# Reshaping a minibinder against a Methanosarcina winged helix-turn-helix protein

The target was a winged helix-turn-helix domain-containing protein from Methanosarcina sp. Z-7115, and the sequence used may represent just one domain of it. The site spanned several helices and a short stretch of strands, with both greasy and charged side chains on its surface.

Target sequence: MDMEDLNSKIGKTSRALYQKLEEGESALNRIISEKFSEGSSMDTEDLNLKIGEAAGVLYRRLEKGECTLSQIKNYLAENGFDASIAIMAIGWLAREDKIHAYKASNIWLLKLN

The starting design was a three-helix minibinder of 87 residues: QKEKEELIKIAEMIIEILKEMIKIAEETGEEDDAEILKRALNVAKRIKKKIKERGDEELVFAVKMLQYYIWFIFFLLKEIEEEIKNN

Backbone model:
């Protein structure tokens, strides 16, 4: 396979996945608005606190330098956060536009903006 | 009810996106990326299972997990798109 053809295929696929993900986010935001508008709930507060704590731990680690995804997973596990919480902590910081990613030597690296 | 079915469809969409991302990582020889994405896929499958098995009160946790999962995927896809644009 020609490298130019592979890059074009990856680009088209990535844009299609991004559009599909935007549709999913819109649907999820609608459910959040409708479900939570009927009353306050404390049930999500424990989860938000846990993910927020992991995001804070991750943020402070990234202040010291960039990390691979594997290093982030291991670091948060050492701090008592499993892989699912680690993924959500990355999502938390990404939603706040506090981190960016790039690839070096075919490995994802995360750093603070 | 309707919200539960909608959440299951969103979880299934996330699962399909992750499968495509894994395929891309494998096609480009990025096996470390593929391994991390496979672990994320397993977590997404567990979220879908929890949505199916739990009562309506527990769906709030599934919603929050899916929200952050979507942002995690946006984050990775954005870098792929920017990498292509810069070359």
């Amino acid at each position: 396979m020609d490298m130019e053809d592979l890059n074009s295929k990856i680009g088209k696929t990535s844009r299609a996945l991004y559009q599909k993900l935007e549709e999913g986010e819109s649907a999820l935001n609608r459910i959040i608005s409708e479900k939570f508008s009927e009353g306050s709930s404390m049930d999500t507060e424990d989860l938000n606190l846990k993910i927020g704590e992991a995001a804070g731990v991750l943020y402070r680690r990234l202040e010291k330098g960039e990390c691979t995804l594997s290093q982030i997973k291991n670091y948060l596990a050492e701090n008592g956060f499993d892989a699912s919480i680690a993924i959500m902590a990355i999502g938390w910081l990404a939603r706040e536009d506090k981190i960016h990613a790039y690839k070096a030597s075919n490995i994802w690296l995360l750093k603070l903006n | 009810q309707k919200e539960k079915e909608e959440l299951i469809k969103i979880a299934e969409m996330i699962i399909e996106i992750l499968k495509e991302m894994i395929k891309i990582a494998e096609e480009t020889g990025e096996e470390d990326d593929a391994e991390i994405l496979k672990r994320a896929l397993n977590v997404a499958k567990r979220i879908k299972k929890k949505i199916k098995e739990r009562g309506d009160e527990e769906l709030v946790f599934a919603v929050k997990m899916l929200q952050y999962y979507i942002w995690f995927i946006f984050f990775l896809l954005k870098e792929i798109e920017e990498e292509i644009k810069n070359n």

All structures and outcomes described here came from computer predictions, not laboratory measurements. Every replacement was in the binder, and each mutant was compared with the parent sequence, meaning the best design up to that point.

## Val60→Thr + Leu77→Ala

Both positions lay in the binder's third helix, where Val60 rested on target Phe36 and Thr44, and Leu77 on target Leu17 and Tyr18. Predicted binding was essentially unaffected, and the parent sequence stayed. Thr60 only grazed its neighbours, while Ala77 lost Leu17 but kept Tyr18, adding a backbone hydrogen bond to it. New contacts from binder Met65 and Gln67 may have offset the losses.

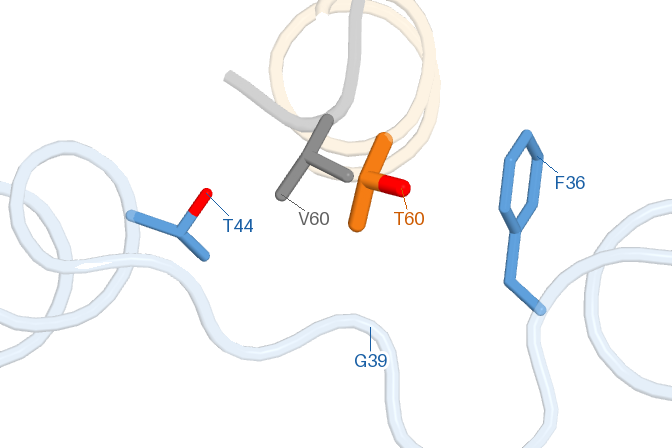
Val60→Thr beside target Phe36, Gly39 and Thr44, with the old side chain gray, the new one orange and target residues blue. The close-ups each come from a single predicted structure, whose polar contacts are dashed; the text counts only contacts that most of the models share.

## Tyr69→Arg

Tyr69, in the third helix, lay against target Ile87 and Met88. With arginine there, modelled binding weakened, and the mutant was dropped. Arg69 kept Ile87 but lost Met88. A flexible, charged side chain was probably a poor substitute for a broad ring on this hydrophobic patch.

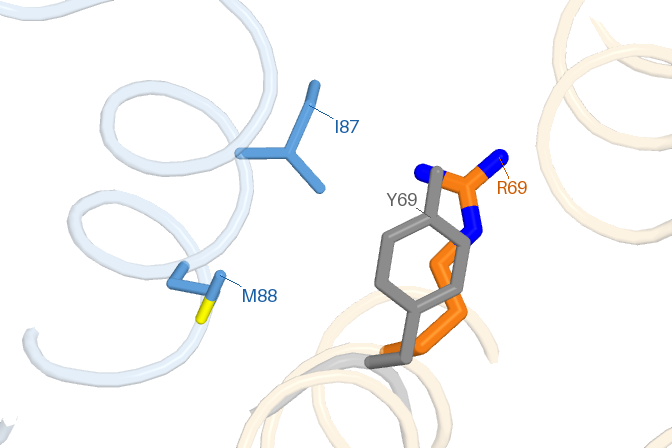
Tyr69→Arg with target Ile87 and Met88.

## Arg39→Asp

Arg39, in the second helix, had no lasting contact with the target. Relative to the parent sequence, predicted binding improved greatly, and Asp39 was carried forward. It formed a salt bridge with target Lys73, against which binder Ile36 now settled too. Reversing the charge likely turned an unfavorable approach to that lysine into an attraction. The gain came despite the loss of two polar links, from binder Asp33 to target Lys103 and from binder Trp71 to target Glu25.

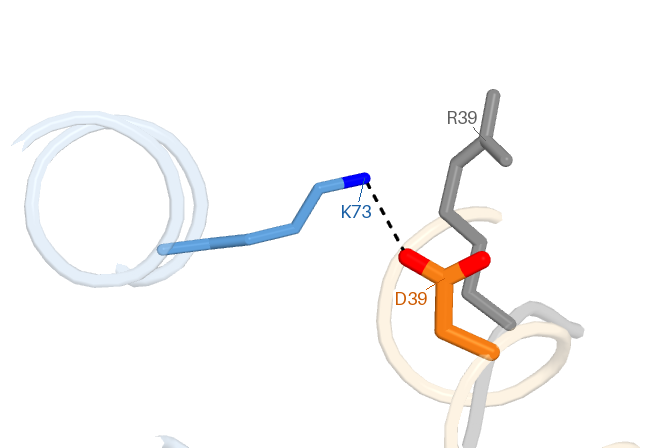
Arg39→Asp with target Lys73.

## Glu30→Leu + Ile80→Leu

Glu30, in the loop after the first helix, made a salt bridge with target Lys103, and Ile80, in the third helix, leaned on target Trp108. Computed binding to the target was impaired, so neither replacement was kept. Leu30 still touched Lys103 but could not pair with its charge, and Leu80 hardly reached Trp108. Binder Tyr68 also lost its hydrogen bond to target Asn48. Any of these could have contributed.

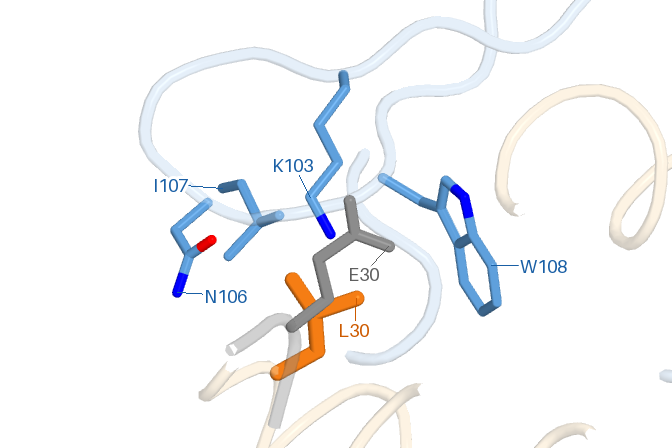
Glu30→Leu near target Lys103, Asn106, Ile107 and Trp108.

## Phe61→Tyr + Phe74→Tyr

In the third helix, Phe61 touched target Leu47, while Phe74 spread across target Tyr18, Leu21, Glu22 and Glu25. Swapping in two tyrosines gave a mutant expected to bind much like the parent sequence, which stayed. Tyr61 hydrogen-bonded to target Asp46, and Tyr74 to Glu25, with the old packing retained. The new bonds may merely have repaid the cost of taking water away from those polar groups.

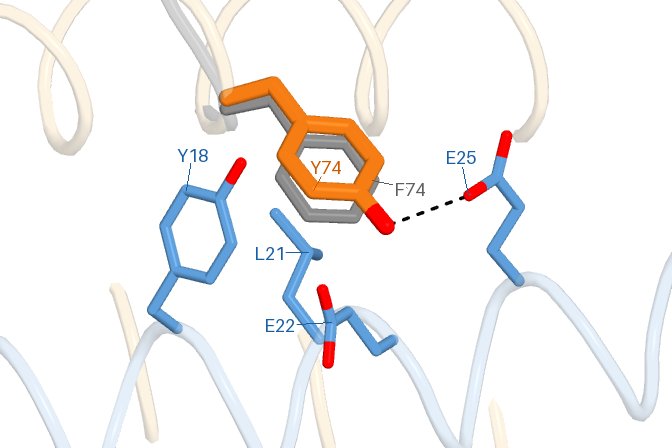
Phe74→Tyr among target Tyr18, Leu21, Glu22 and Glu25.

## Ile36→Met

Ile36, in the second helix, sat against target Leu69 and Lys73. In silico, methionine left affinity about the same, and it was not adopted. Met36 touched the same two residues, suggesting that either a branched or an unbranched hydrophobic chain could fill this space.

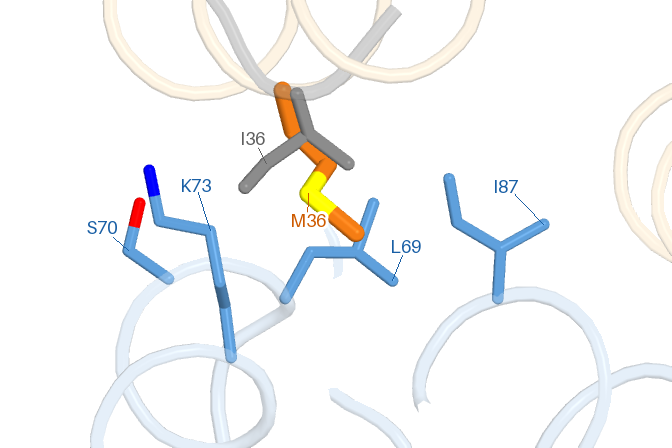
Ile36→Met near target Leu69, Ser70, Lys73 and Ile87.

## Phe72→Arg

Phe72, midway along the third helix, pressed on target Ile87 and Ile90. Predicted binding suffered badly when it became arginine, and the mutant was discarded. Arg72 only brushed target Leu69 and Ile87, and the salt bridge between binder Asp39 and target Lys73 disappeared. Putting a charge among these aliphatic side chains probably both removed good packing and unsettled the neighbouring helix.

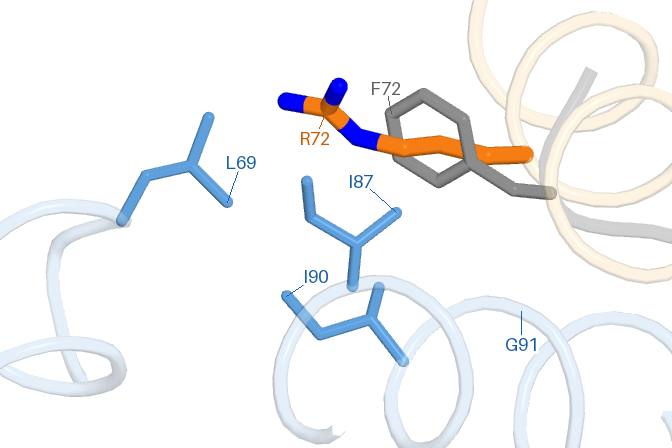
Phe72→Arg among target Leu69, Ile87, Ile90 and Gly91.

## Phe75→Leu

Phe75, in the third helix, occupied a spot lined by target Ile90, Ala94, Ile99, His100, Ala101 and Leu110. With leucine, modelled binding held steady, and the parent sequence was retained. Leu75 kept all those neighbours except Ile90. Hydrophobic bulk apparently mattered more here than aromaticity.

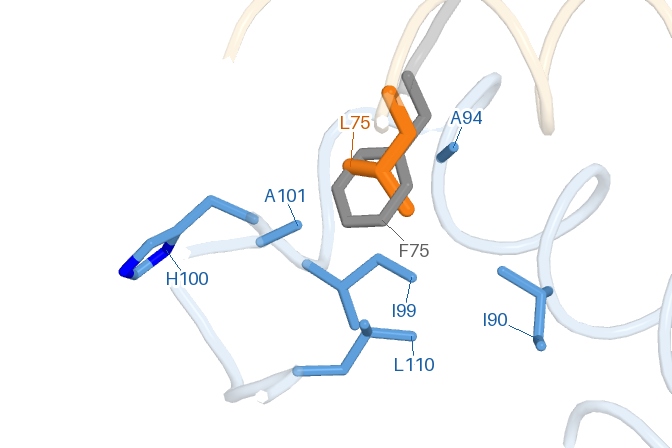
Phe75→Leu with target Ile90, Ala94, Ile99, His100, Ala101 and Leu110.

## Ile24→Met + Phe74→Arg

Ile24, in the first helix, touched target Ile10, and Phe74 still covered target Tyr18, Leu21, Glu22 and Glu25. Against the parent sequence, predicted binding improved, and both replacements were carried forward. Met24 reached target Thr13 as well as Ile10. Arg74 gave up Leu21 and Glu22, stayed on Tyr18 and formed a salt bridge with Glu25. A full charge may have suited this acidic area better than tyrosine's hydroxyl had, though Met24 could equally have supplied the gain.

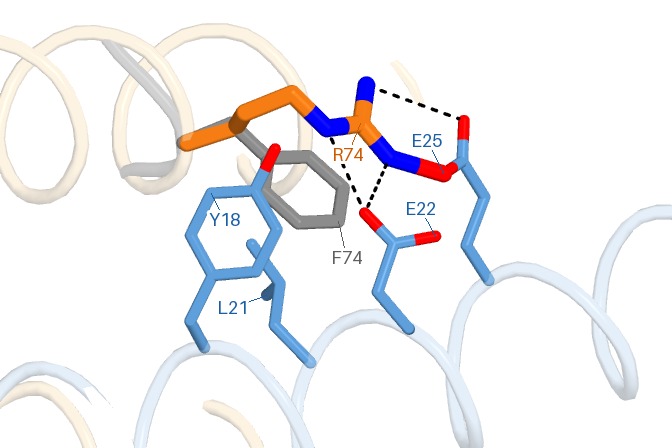
Phe74→Arg among target Tyr18, Leu21, Glu22 and Glu25.

## Phe61→Pro + Trp71→Ala

In the new parent sequence, Phe61 touched target Asp43, and Trp71, further along the third helix, lay over target Gly91 and Arg95. Computed binding was impaired under this pair, which was set aside. Pro61 contacted target Asp43 and Thr44. Ala71 kept the same neighbours, but a methyl group covers far less surface than an indole, and binder Tyr68 lost its hydrogen bond to target Asn48. The lost bulk was a plausible cause, although this mutant could not separate it from the proline's effect.

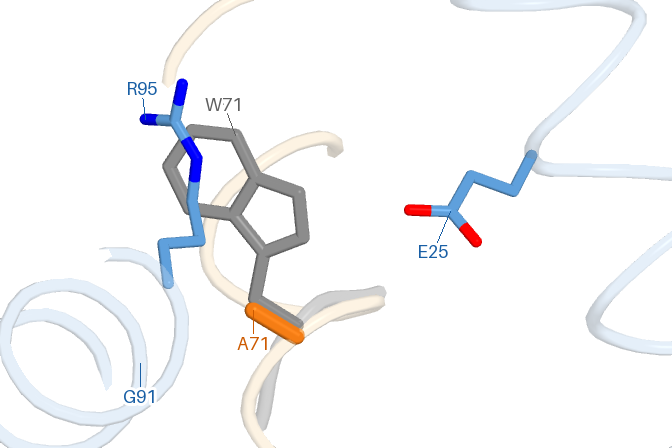
Trp71→Ala near target Glu25, Gly91 and Arg95.

## Asp32→Glu

Asp32, early in the second helix, touched target Ser70. Swapping in glutamate produced a binder predicted to match the parent sequence, so aspartate stayed. The longer side chain hydrogen-bonded to Ser70, but binder Glu30 and Glu79 lost hydrogen bonds to target Trp108 and the Ala101 backbone, respectively. The gains and losses may simply have cancelled.

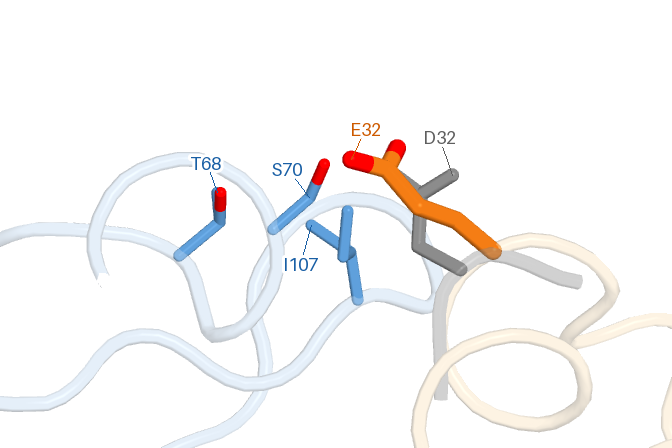
Asp32→Glu near target Thr68, Ser70 and Ile107.

## Glu30→Met + Phe61→Pro

The binder's loop residue Glu30 held a salt bridge to target Lys103 and a hydrogen bond to target Trp108, while Phe61 rested on target Asp43. In silico, this pair raised affinity, and the mutant became the parent sequence. Met30 lay along target Lys103, Asn106, Ile107 and Trp108, and binder Asp32 and Asp33 also came to touch Ile107. Pro61 made only glancing contacts.

Methionine's long, flexible chain may have found packing that the branched Leu30 had missed, although neither was tested alone. Proline is often tolerated near the start of a helix, and its presence here made Trp71→Ala the likelier cause of the earlier decline.

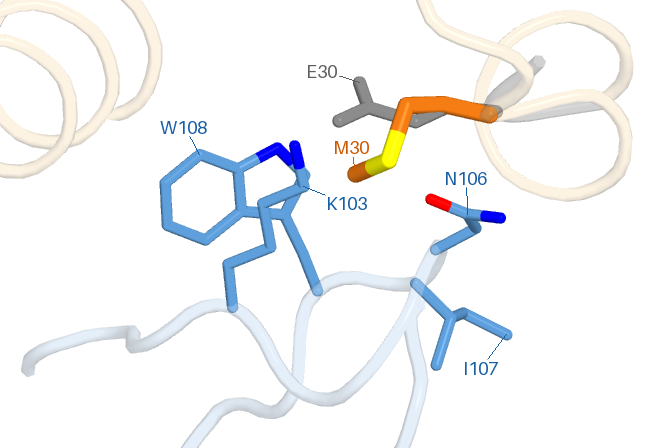
Glu30→Met with target Lys103, Asn106, Ile107 and Trp108.

## Asp32→Glu + Glu83→Gln

Asp32 now touched target Ile107, and Glu83, late in the third helix, lay against target Lys103 and Trp108. Predicted binding suffered, and the pair was not kept. Glu32 contacted target Ser70 and Ile107, whereas Gln83 kept Lys103 but lost Trp108. Since Asp32→Glu alone had been neutral, albeit in an earlier parent sequence, suspicion fell on Gln83, which also removed a negative charge beside the lysine.

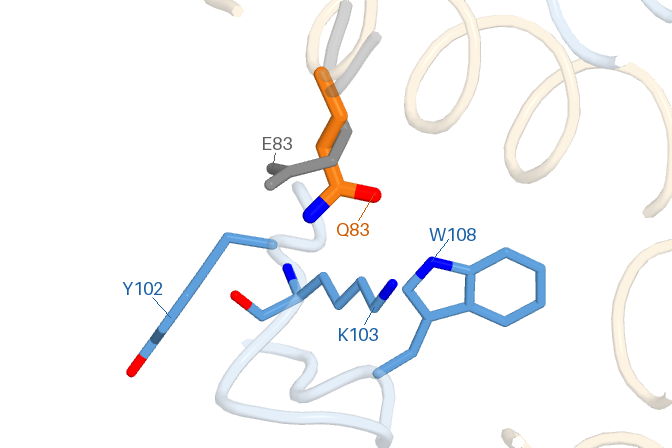
Glu83→Gln near target Tyr102, Lys103 and Trp108.

## Val63→Ala + Trp71→Ala

In the third helix, Val63 nestled against target Ile32 and Phe36, and Trp71 covered target Gly91 and Arg95. With both trimmed to alanine, modelled binding weakened sharply, and the mutant was dropped. Ala63 lost Phe36, while Ala71 kept its neighbours with much less surface to offer. The first helix lost contacts too, including the salt bridge from binder Glu27 to target Lys9. Removing bulk at two places probably loosened the overall fit, but the share due to each was unclear.

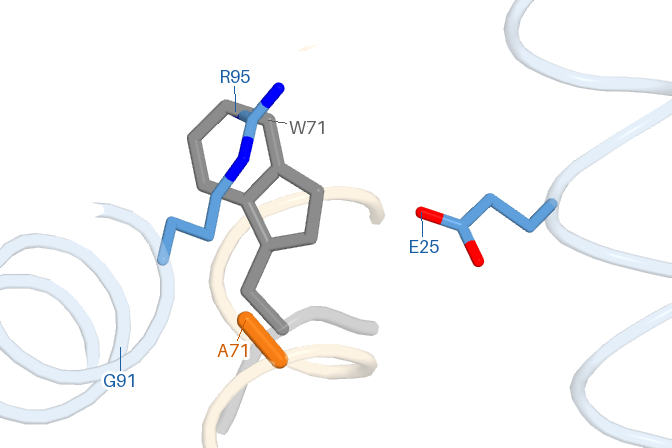
Trp71→Ala near target Glu25, Gly91 and Arg95.

## Lys64→Val

Lys64, in the third helix, only skimmed target Thr44, Leu47 and Asn48. Compared with the parent sequence, predicted binding was largely unchanged, and lysine stayed. Val64 made firmer contact with Leu47, but this small hydrophobic addition apparently counted for little.

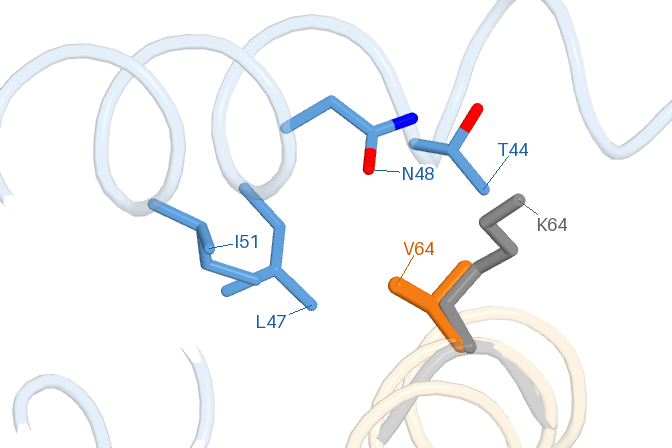
Lys64→Val near target Thr44, Leu47, Asn48 and Ile51.

## Asp33→Glu + Lys64→Arg

Asp33, in the second helix, touched target Ile107 and Trp108 and hydrogen-bonded to the latter's backbone, while Lys64 sat loosely by target Thr44, Leu47 and Asn48. Computed binding was preserved, and the parent sequence remained. Glu33 traded its old contacts for target Leu69, and Arg64 was as loosely engaged as lysine. The contacts did not make clear why losing the backbone hydrogen bond carried no evident cost.

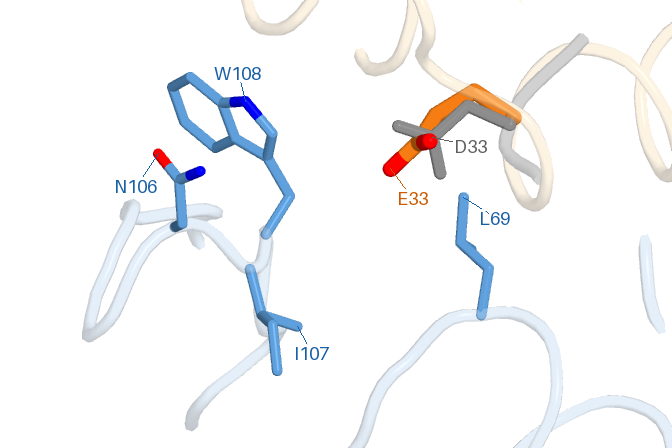
Asp33→Glu near target Leu69, Asn106, Ile107 and Trp108.

## Ile84→Ala

Ile84, near the end of the third helix, touched target Asn7 and Ile10. Swapping in alanine left a mutant expected to bind about as well as the parent sequence, and it was not adopted. Ala84 scarcely reached those residues or target Gly11, suggesting that packing at this end of the helix contributed little.

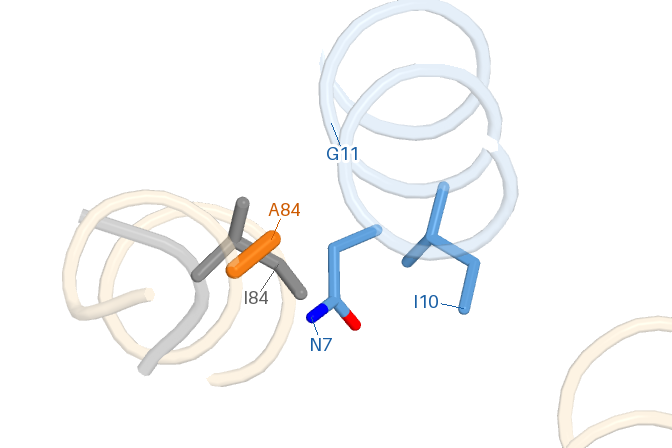
Ile84→Ala near target Asn7, Ile10 and Gly11.

## The resulting design

The best design carried Ile24→Met + Glu30→Met + Arg39→Asp + Phe61→Pro + Phe74→Arg. It was predicted to bind far better than the starting design, with a confidently modelled interface.

Final sequence: QKEKEELIKIAEMIIEILKEMIKMAEETGMEDDAEILKDALNVAKRIKKKIKERGDEELVPAVKMLQYYIWFIRFLLKEIEEEIKNN

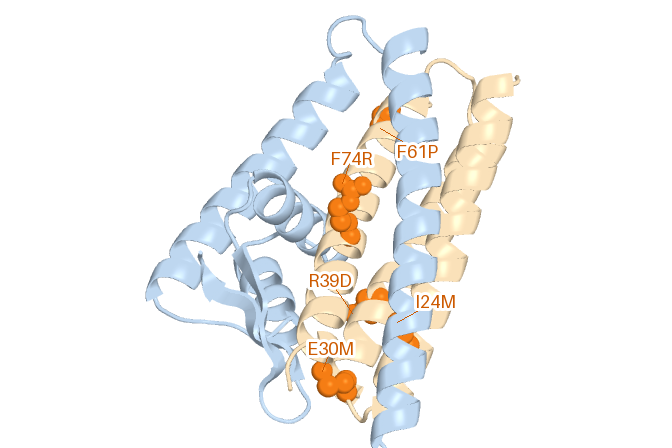
The final complex, with the target pale blue, the binder pale orange and side chains that differ from the start as orange spheres.

## What this target wants from a binder

The predictions favored a hydrophobic core on the binder's third helix, with Tyr69 and Phe72 covering target Ile87, Met88 and Ile90. They also favored keeping Trp71 over target Gly91 and Arg95, and Val63 against target Ile32 and Phe36, though that evidence came from paired replacements. Binder position 75 accepted phenylalanine or leucine, and position 36 isoleucine or methionine.

Around that core, the models favored complementary charges. The clearest case was binder Asp39 facing target Lys73. Binder Arg74 opposite target Glu25, and Glu83 beside target Lys103, had less direct support. Methionines at binder positions 24 and 30, reaching target Ile10 and Thr13 and the stretch from Lys103 to Trp108, respectively, each belonged to a favored pair. Binder positions 61, 64 and 84 appeared permissive.

The predictions argued against arginine at binder positions 39, 69 and 72, and against stripping bulk from the middle of the third helix. They also gave little reason to chase extra hydrogen bonds, since those added at positions 32, 61 and 74 brought no clear gain in computed affinity.